An exposed strand edge, a loop tipped with lysine, and a helix that mixes hydrophobic and charged side chains make a demanding binding site. A binder has to pair with backbone polar groups and cover nonpolar surface without leaving a buried charge unpartnered. That is the problem posed here to an antibody Fv by septation protein SpoVG from a Spirochaetota bacterium. All structures and outcomes below come from computed predictions of the interface, not from measured affinities.

Target sequence: MHDIITEVRVFPKENLGKTLGFANITILDKFVVKNLRIVQGDKGIFIGMPSNKRKNGDFIDLFFPITQDARDLITNAILEKYKEISNDPSAVSS

Starting design: VH: EVQLVESGGGLVQPGGSLRLSCAASGFFIEFQEMHWVRQAPGKGLEWVASILLKEDKIYYADSVKGRFTISADTSKNTAYLQMNSLRAEDTAVYYCARESYLDSRSGISVILYWGQGTLVTVSS VL: DIQMTQSPSSLSASVGDRVTITCRASQSISNYLAWYQQKPGKAPKLLIYSADKLFSGVPSRFSGSRSGTDFTLTISSLQPEDFATYYCQQSYSTPYTFGQGTKVEIK

Modelled complex:
Amino acid sequence: MHDIITEVRVFPKENLGKTLGFANITILDKFVVKNLRIVQGDKGIFIGMPSNKRKNGDFIDLFFPITQDARDLITNAILEKYKEISNDPSAVSS
Amino acid sequence: EVQLVESGGGLVQPGGSLRLSCAASGFFIEFQEMHWVRQAPGKGLEWVASILLKEDKIYYADSVKGRFTISADTSKNTAYLQMNSLRAEDTAVYYCARESYLDSRSGISVILYWGQGTLVTVSS
Amino acid sequence: DIQMTQSPSSLSASVGDRVTITCRASQSISNYLAWYQQKPGKAPKLLIYSADKLFSGVPSRFSGSRSGTDFTLTISSLQPEDFATYYCQQSYSTPYTFGQGTKVEIK
Repeated sequence: MHDIITEVRVFPKENLGKTLGFANITILDKFVVKNLRIVQGDKGIFIGMPSNKRKNGDFIDLFFPITQDARDLITNAILEKYKEISNDPSAVSS
Repeated sequence: EVQLVESGGGLVQPGGSLRLSCAASGFFIEFQEMHWVRQAPGKGLEWVASILLKEDKIYYADSVKGRFTISADTSKNTAYLQMNSLRAEDTAVYYCARESYLDSRSGISVILYWGQGTLVTVSS
Repeated sequence: DIQMTQSPSSLSASVGDRVTITCRASQSISNYLAWYQQKPGKAPKLLIYSADKLFSGVPSRFSGSRSGTDFTLTISSLQPEDFATYYCQQSYSTPYTFGQGTKVEIK
């Protein structure tokens, strides 16, 4: 399977509760999706999608996977970079 | 693609020990909750143990507590189930499984990915 | 521990039939309930999560519902590939528990 995610940038954050950091992904060297959240849930880490808060208080995702394979692809790509940075802080991508 | 491959099952005498392995690919086991679930021949599913390494959370079913130990090796991306003091009622197919969040808003997670299982037979 | 009482334990049905399987929790589990299908010699496969949400790629003839601590899996028109054993499973608290299963057989 071809990996459509061609670049990942991770911005670790401390003291943000369940939010471990933020990420940007580049798709096919042509499109950037920003403001993905790296979130520690009770059952593992998941990736929060960029979203807007509507007037009624609800959130709507601006970008999201429509298949589980796509969700896993995004998650794995981001966590790979997150793991690299956690093991070597000098390897911050930007 | 997420894959889980169990190994280490076999025939063992009561009181014996086995170590099961679950080799994972397509994700990093340190960040996701891993489970062992077993199924005795002709019977239903029974949850056995879980581990979430990043949060140091480990849980066991009462039927195995004190006898089984779940662990993981992040360098091999492999989870383990050390089974000691085995009894005939531990005879089962043992599945490795991963819990996954299914949406970006959190709070909805489920055991989604399963291995094919490895058979453990405990008999004299 | 939360007990999941699943009924019936088995049923016989014909292709095209509407099939209903129920699962009752011994205490409130909110919507932390999943339904799995298992065929002989295979690992379980997820059908329904969060009590009533259809997992991606599962046919729309499958549906789930909740009324208090009573949960229902419905197959609106049974197909030949649906002959299998079905399990409910709660994930509200550890230990996770399964119903004892419902075997759906061809009549």

Numbering runs sequentially along each chain and follows no antibody scheme. Binder residues are marked VH or VL, and residues without either mark belong to the target.

In the starting model, VH Phe31 and VH Glu33 pair with the backbone of Ile45 and Lys43, while VH Tyr101 lies across the Lys43 loop. VH Arg98 and VH Tyr113 meet Asp72 on the helix. Each step modifies the best design so far, called the parent, and is compared with it.

Step 1 changes VH phenylalanine 28 to glutamine, VH aspartate 103 to glutamate and VH serine 106 to glycine. Predicted binding moves sharply downward. In the parent, VH Phe28 rests against Leu79, Glu80 and Lys83, whereas the other two residues only graze the target. A polar amide may cover this part of the helix poorly, but the variant has no reliable pose in which to check. The parent stays.

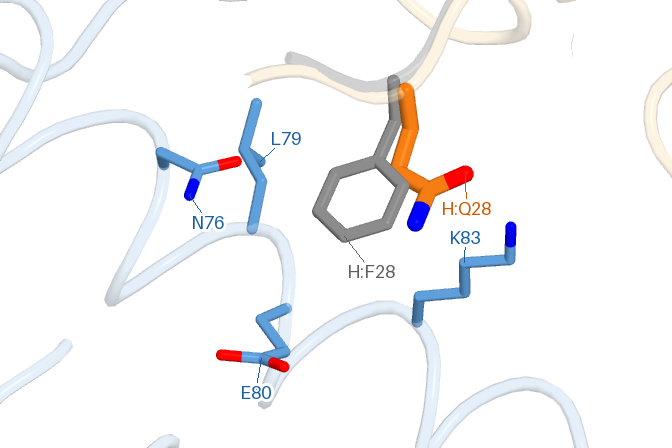
VH phenylalanine 28 to glutamine, laid onto the parent's pose near Leu79, Glu80 and Lys83, with the old side chain gray, the new one orange and target residues blue. Each close-up shows one of several predicted models, with close polar atoms joined by dashes; the text goes by what most predictions agree on, which may be fewer bonds.

Step 2 changes VH phenylalanine 28 to isoleucine, VH lysine 54 to asparagine and VH arginine 105 to serine. The predicted stability of the complex is about unchanged. VH Ile28 keeps the ring's helix contacts, suggesting that an aliphatic side chain suffices. VH Asn54 trades contact with Ile45 for a hydrogen bond to Gln40. VH Ser105 gives up Phe59 and the salt bridge to Asp61, and VH Glu30 no longer packs against Lys83. Gains and losses may cancel, and nothing is carried forward.

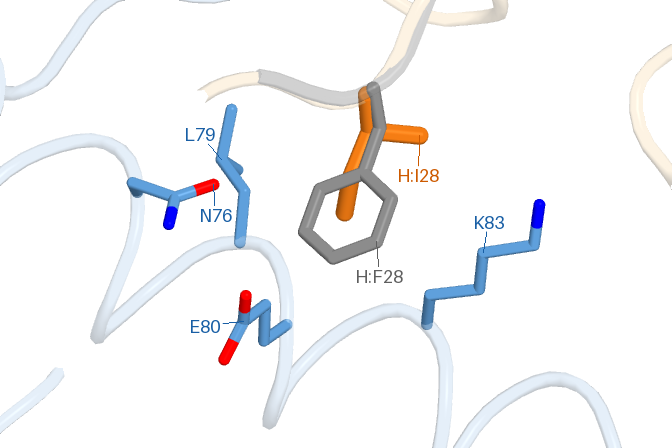
VH phenylalanine 28 to isoleucine, beside Leu79, Glu80 and Lys83.

Step 3 changes VH phenylalanine 31 to valine, VH tyrosine 101 to glutamate and VL tyrosine 96 to valine. With these in place, the binder is predicted to fall far short of the parent. Three aromatic rings go at once: one set among Ile45, Leu79, Tyr82 and Lys83, one covering the loop, and one hydrogen bonded to Lys43. The variant cannot be placed confidently, and the losses cannot be separated.

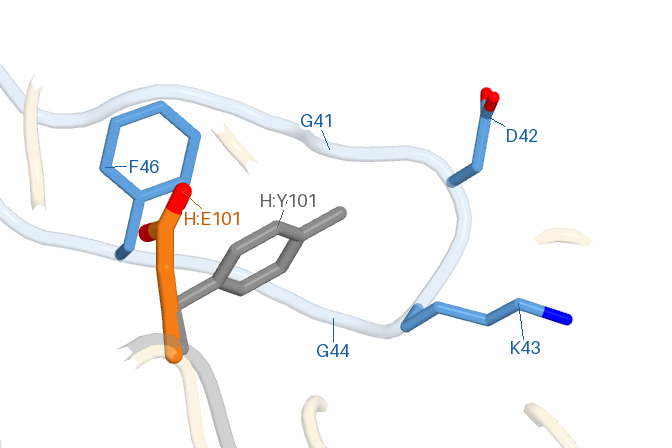
VH tyrosine 101 to glutamate, laid onto the parent's pose near Asp42, Lys43 and Phe46.

Step 4 changes VH tyrosine 101 to tryptophan, VH aspartate 103 to glutamate and VH leucine 112 to serine. Predicted binding drops steeply. The parent's tyrosine hydrogen bonds to the backbone of Asp42 and Lys43, which a larger ring without a hydroxyl may fail to do. Serine also offers less surface than VH Leu112 presents to Gln68. Without a dependable pose, both remain inferences.

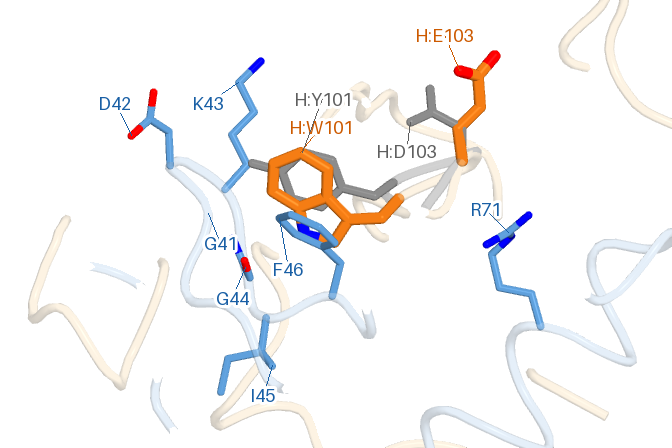
VH tyrosine 101 to tryptophan and VH aspartate 103 to glutamate, with Lys43, Phe46 and Arg71.

Step 5 changes VH glutamate 55 to aspartate, VH arginine 105 to aspartate and VL phenylalanine 55 to tyrosine. Together they are predicted to destabilize the complex greatly. The old residues contact Gln40, Asp61 and Gln68, respectively, and the new arrangement is uncertain. Reversing the charge opposite Asp61 could turn attraction into repulsion, a harsher change than the serine of step 2.

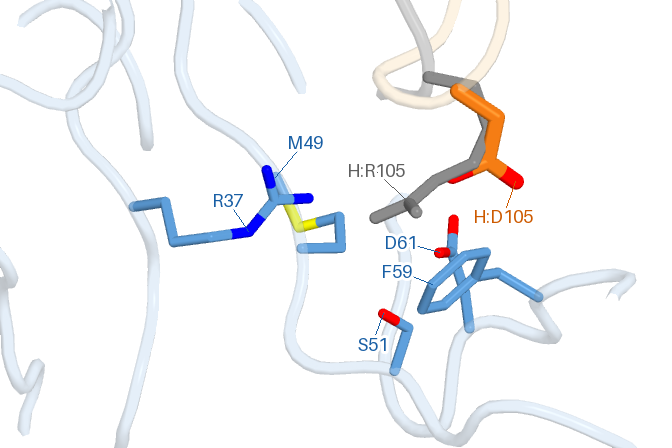
VH arginine 105 to aspartate, near Arg37, Phe59 and Asp61.

Step 6 changes VH phenylalanine 27 to leucine, VH arginine 105 to lysine and VH tyrosine 113 to histidine. In the prediction, this binder underperforms the parent by a wide margin. VH Phe27 only brushes Asn76, and lysine preserves the charge facing Asp61. The shorter histidine might miss the tyrosine's hydrogen bond to Asp72, although no trustworthy pose emerges to show it.

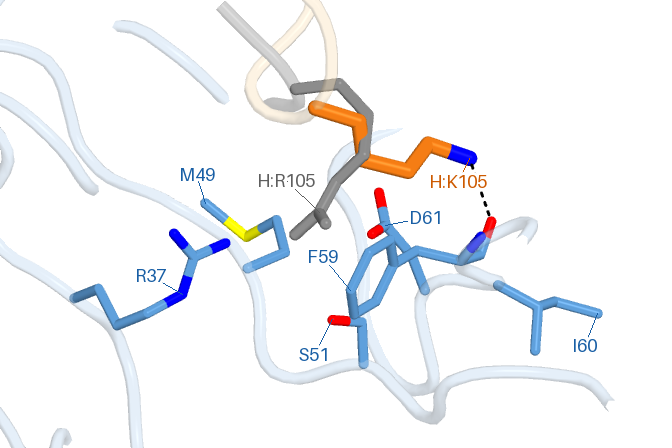
VH arginine 105 to lysine, near Ser51, Phe59 and Asp61.

Step 7 changes VH lysine 54 to proline and VL serine 56 to threonine. The direction of predicted binding is strongly downward. The parent's lysine leans on Ile45 and its serine scarcely reaches Ile66, so these contacts explain little. Proline restricts the backbone and may distort CDR-H2, but the variant's placement is unresolved.

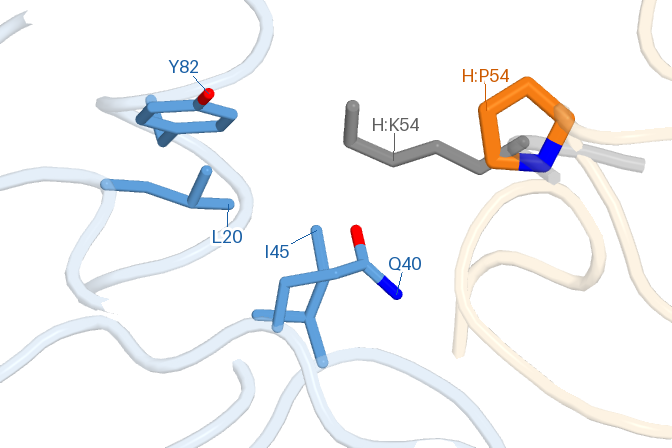
VH lysine 54 to proline, with Leu20, Gln40 and Ile45.

Step 8 changes VH phenylalanine 28 to valine and VH glutamate 33 to leucine. The pair stabilizes the modelled complex. VH Leu33 keeps the backbone hydrogen bond and packing with Lys43, and VH Glu99 takes over the salt bridge. Lysine has a long hydrocarbon stem, so a nonpolar neighbour and a single acid may suit it better than two crowded acids.

Some contacts are lost. VH Val28 retains only Glu80, VH Glu30 and VH Lys54 lose packing, and VH Ser104 gives up its hydrogen bond to Asp61 while gaining Phe46. Neither substitution can be credited alone, and both enter the new parent.

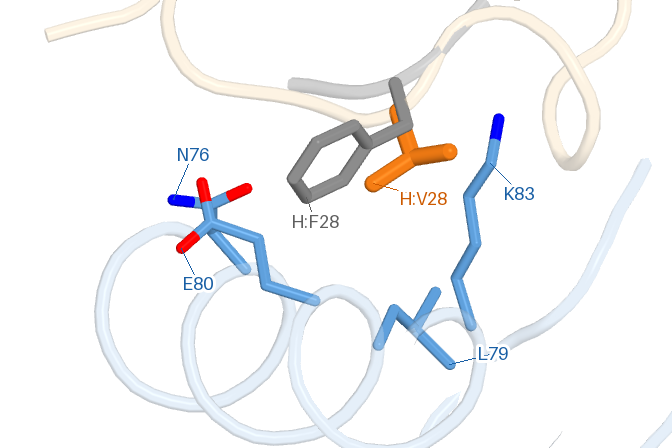
VH phenylalanine 28 to valine, beside Leu79, Glu80 and Lys83.

Step 9 changes VH methionine 34 to isoleucine, VH lysine 54 to asparagine and VH glutamate 55 to lysine. With these, the binder is predicted to outperform the parent. VH Asn54 replaces glancing contacts with a hydrogen bond to Gln40, a natural pairing because amides both donate and accept. VH Lys55 still lies against Gln40, and VH Ile34 stays off the target. Elsewhere, VH Val28 reaches Leu79, VH Glu30 packs against Lys83 again, and framework VH Thr74 gains a backbone hydrogen bond to Lys83. The binder may have settled differently against the helix. All three substitutions are carried forward.

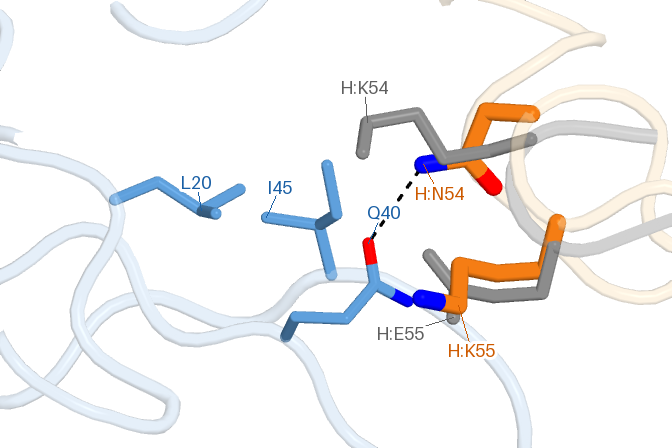
VH lysine 54 to asparagine and VH glutamate 55 to lysine, with Leu20, Gln40 and Ile45.

Step 10 changes VH leucine 33 back to glutamate and VH tyrosine 113 to asparagine. Predicted binding declines. VH Glu33 regains its salt bridge to Lys43 as VH Glu99 loses its own, suggesting that the acids compete. VH Asn113 loses hold of Asp72, and VH Glu30 stops packing against Lys83. Either substitution could be responsible, and the parent stays.

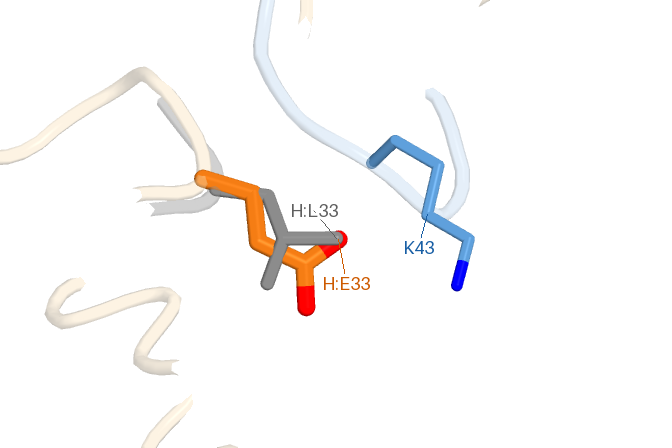
VH leucine 33 to glutamate, next to Lys43.

Step 11 changes VH arginine 98 to glutamine, VH serine 109 to lysine and VH leucine 112 to phenylalanine. The computed outcome is a much less stable complex. VH Gln98 loses the salt bridge to Asp72, VH Phe112 leaves Gln68, and VH Glu30 disengages from Lys83. VH Lys109 exchanges contact with Lys43 for a hydrogen bond to Gln68, but brings its positive charge close to Arg71. Lost ion pairs and added repulsion plausibly outweigh that bond and a new backbone hydrogen bond between VL Ser91 and Lys43.

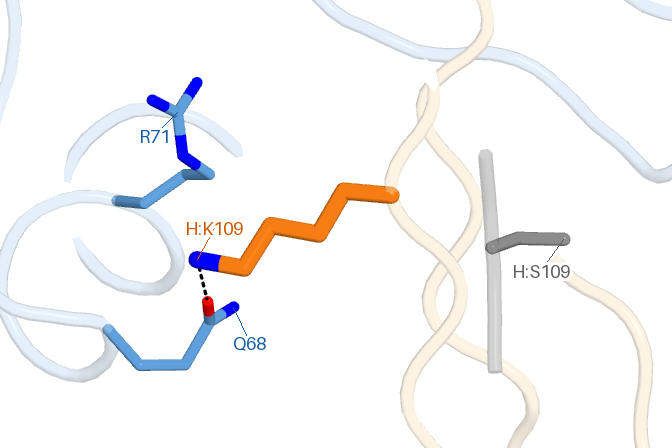
VH serine 109 to lysine near Gln68 and Arg71, with the parent laid onto the new pose.

Step 12 changes VH glycine 26 to phenylalanine, VH phenylalanine 27 to histidine and VH tyrosine 101 to serine. This binder is expected to trail far behind the parent. VH Ser101 makes a backbone hydrogen bond to Gln68 but no longer covers Gly41, Lys43, Gly44 and Phe46, or bonds to the loop's backbone. VH His27 shifts from Asn76 to Glu80 and Lys83, while VH Phe26 only skims Asn76. The salt bridge from VH Arg98 to Asp72 also breaks, so the tyrosine may help position the wider interface.

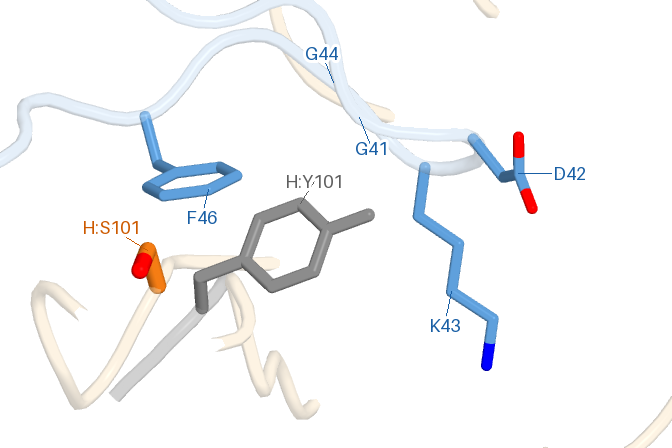
VH tyrosine 101 to serine, with Gly41 through Gly44 and Phe46.

Step 13 changes VH phenylalanine 31 to asparagine, VH arginine 105 to tyrosine and VH serine 109 to threonine. Predicted binding moves downward. VH Asn31 keeps the backbone pairing and packing with Ile45 but loses Leu79, Tyr82 and Lys83, probably leaving nonpolar surface uncovered. VH Tyr105 gives up Ser51, Phe59 and the Asp61 salt bridge, although it also removes a positive charge near Arg37. VH Thr109 still touches Lys43.

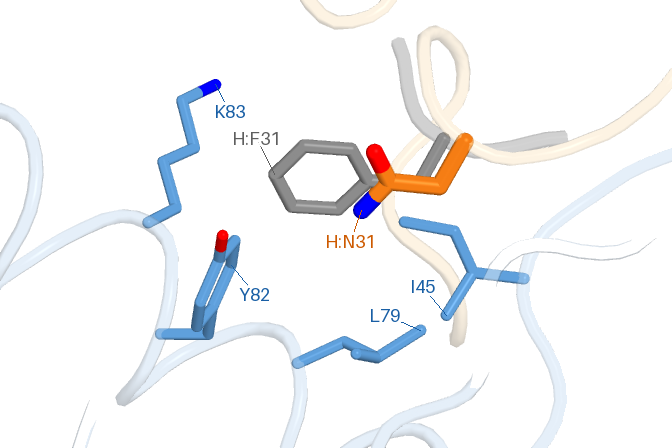
VH phenylalanine 31 to asparagine, among Ile45, Leu79, Tyr82 and Lys83.

Step 14 changes VH glycine 26 to phenylalanine, VH arginine 105 to asparagine and VL phenylalanine 55 to tryptophan. These leave the modelled complex about as stable as before. VH Phe26 remains peripheral, and VL Trp55 keeps contact with Gln68. VH Asn105 replaces the arginine's contacts with a hydrogen bond to Asp61, and relief of repulsion from Arg37 may offset the lost salt bridge. The parent is retained.

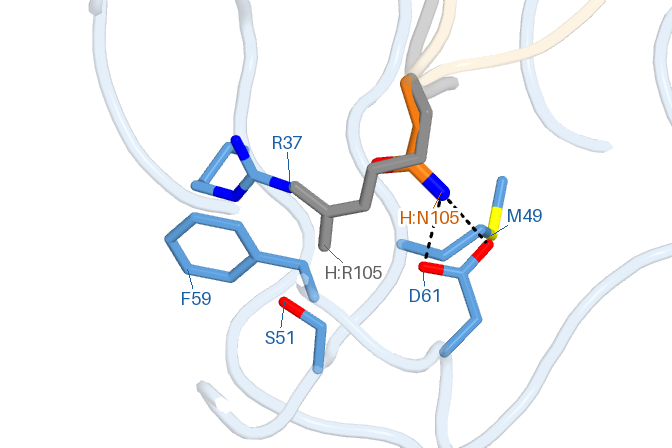
VH arginine 105 to asparagine, near Arg37, Phe59 and Asp61.

Step 15 changes VH isoleucine 29 to leucine, VH leucine 53 to alanine and VH aspartate 56 to glycine. With these in place, the binder is predicted to surpass the parent. None of these positions holds a steady contact with the target before or after, and VH Glu30 loses its packing against Lys83. The contacts therefore do not explain the gain, though an effect on the shapes of CDR-H1 and CDR-H2 is possible. This variant becomes the parent.

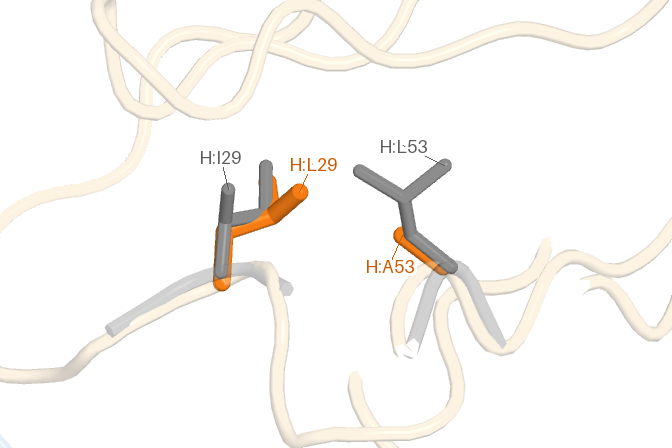
VH isoleucine 29 to leucine and VH leucine 53 to alanine, with no target residue close enough to draw.

Step 16 changes VH leucine 33 to valine, VH serine 104 to glutamine and VH serine 109 to aspartate. Predicted binding falls sharply. VH Gln104 adds a hydrogen bond to the backbone of Gly48, and VH Asp109 adds a salt bridge to Lys43, but VH Val33 loses the backbone pairing with Lys43. Valine branches close to the main chain and may disturb that pairing, while another acid may crowd a lysine already paired with VH Glu99. Added contacts need not improve an interface.

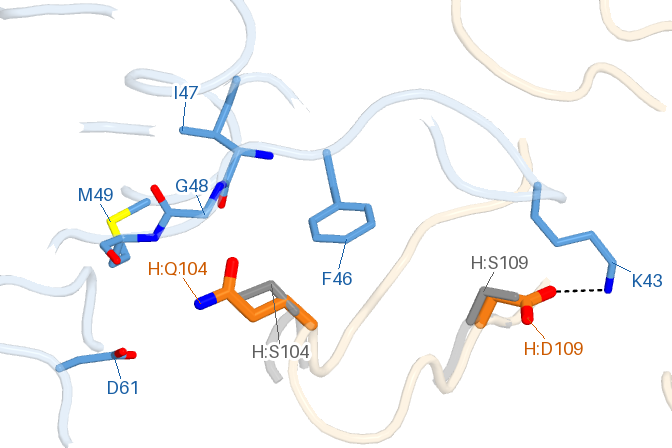
VH serine 104 to glutamine and VH serine 109 to aspartate, with Lys43, Phe46 and Gly48.

Step 17 changes VH phenylalanine 31 to leucine, VH leucine 33 to glutamine and VH arginine 98 to phenylalanine. The set strongly destabilizes the predicted complex. The backbone pairing survives, but VH Leu31 no longer reaches Tyr82 or Lys83, VH Phe98 cannot form the salt bridge to Asp72, and VH Asn54 loses its bond to Gln40. New packing by VH Glu30 and VH Leu52 apparently does not compensate, and the parent stays.

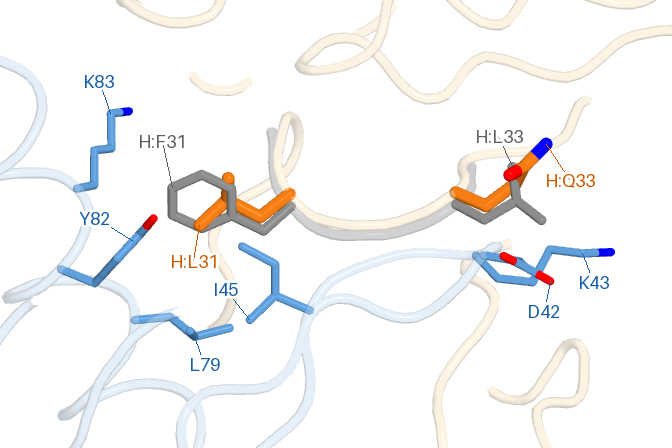
VH phenylalanine 31 to leucine and VH leucine 33 to glutamine, with Lys43, Ile45, Leu79 and Tyr82.

The best design overall comes from step 15 and combines the substitutions of steps 8, 9 and 15. It has a confidently modelled interface and is predicted to bind far better than the starting design.

Final design: VH: EVQLVESGGGLVQPGGSLRLSCAASGFVLEFQLIHWVRQAPGKGLEWVASILANKGKIYYADSVKGRFTISADTSKNTAYLQMNSLRAEDTAVYYCARESYLDSRSGISVILYWGQGTLVTVSS VL: DIQMTQSPSSLSASVGDRVTITCRASQSISNYLAWYQQKPGKAPKLLIYSADKLFSGVPSRFSGSRSGTDFTLTISSLQPEDFATYYCQQSYSTPYTFGQGTKVEIK

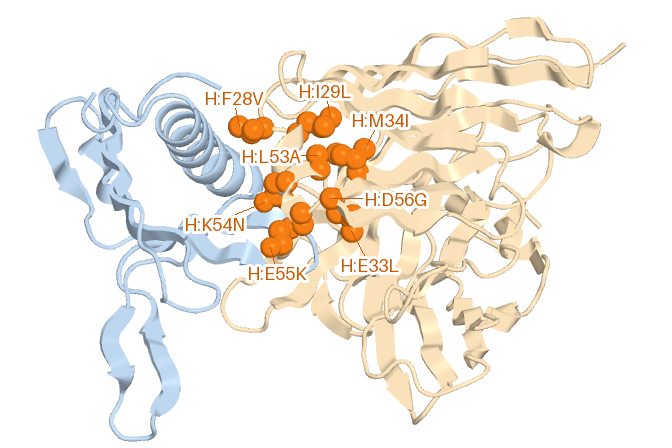
The whole final complex, with the target pale blue, the binder pale orange and side chains that differ from the start as orange spheres.

Because substitutions always come in groups, the preferences at single positions are inferences. The predictions favor backbone pairing from VH positions 31 and 33 to Ile45 and Lys43, supported by VH Phe31 spanning strand and helix and by VH Tyr101 covering the loop and bonding to its backbone. Around Lys43, they favor nonpolar VH Leu33 with VH Glu99 as the acid partner. Along the helix, they favor VH Arg98 and VH Tyr113 at Asp72, and a hydrophobic side chain at VH position 28, where valine is large enough. VH Asn54 suits Gln40, while VH position 105 accepts arginine or a small neutral polar residue.

The predictions disfavor combinations that shrink the ring at VH position 31, replace VH Tyr101, remove a partner of Asp72 or put proline at VH position 54. They also argue against extra acids around Lys43, a negative charge facing Asp61 and a positive charge beside Arg71.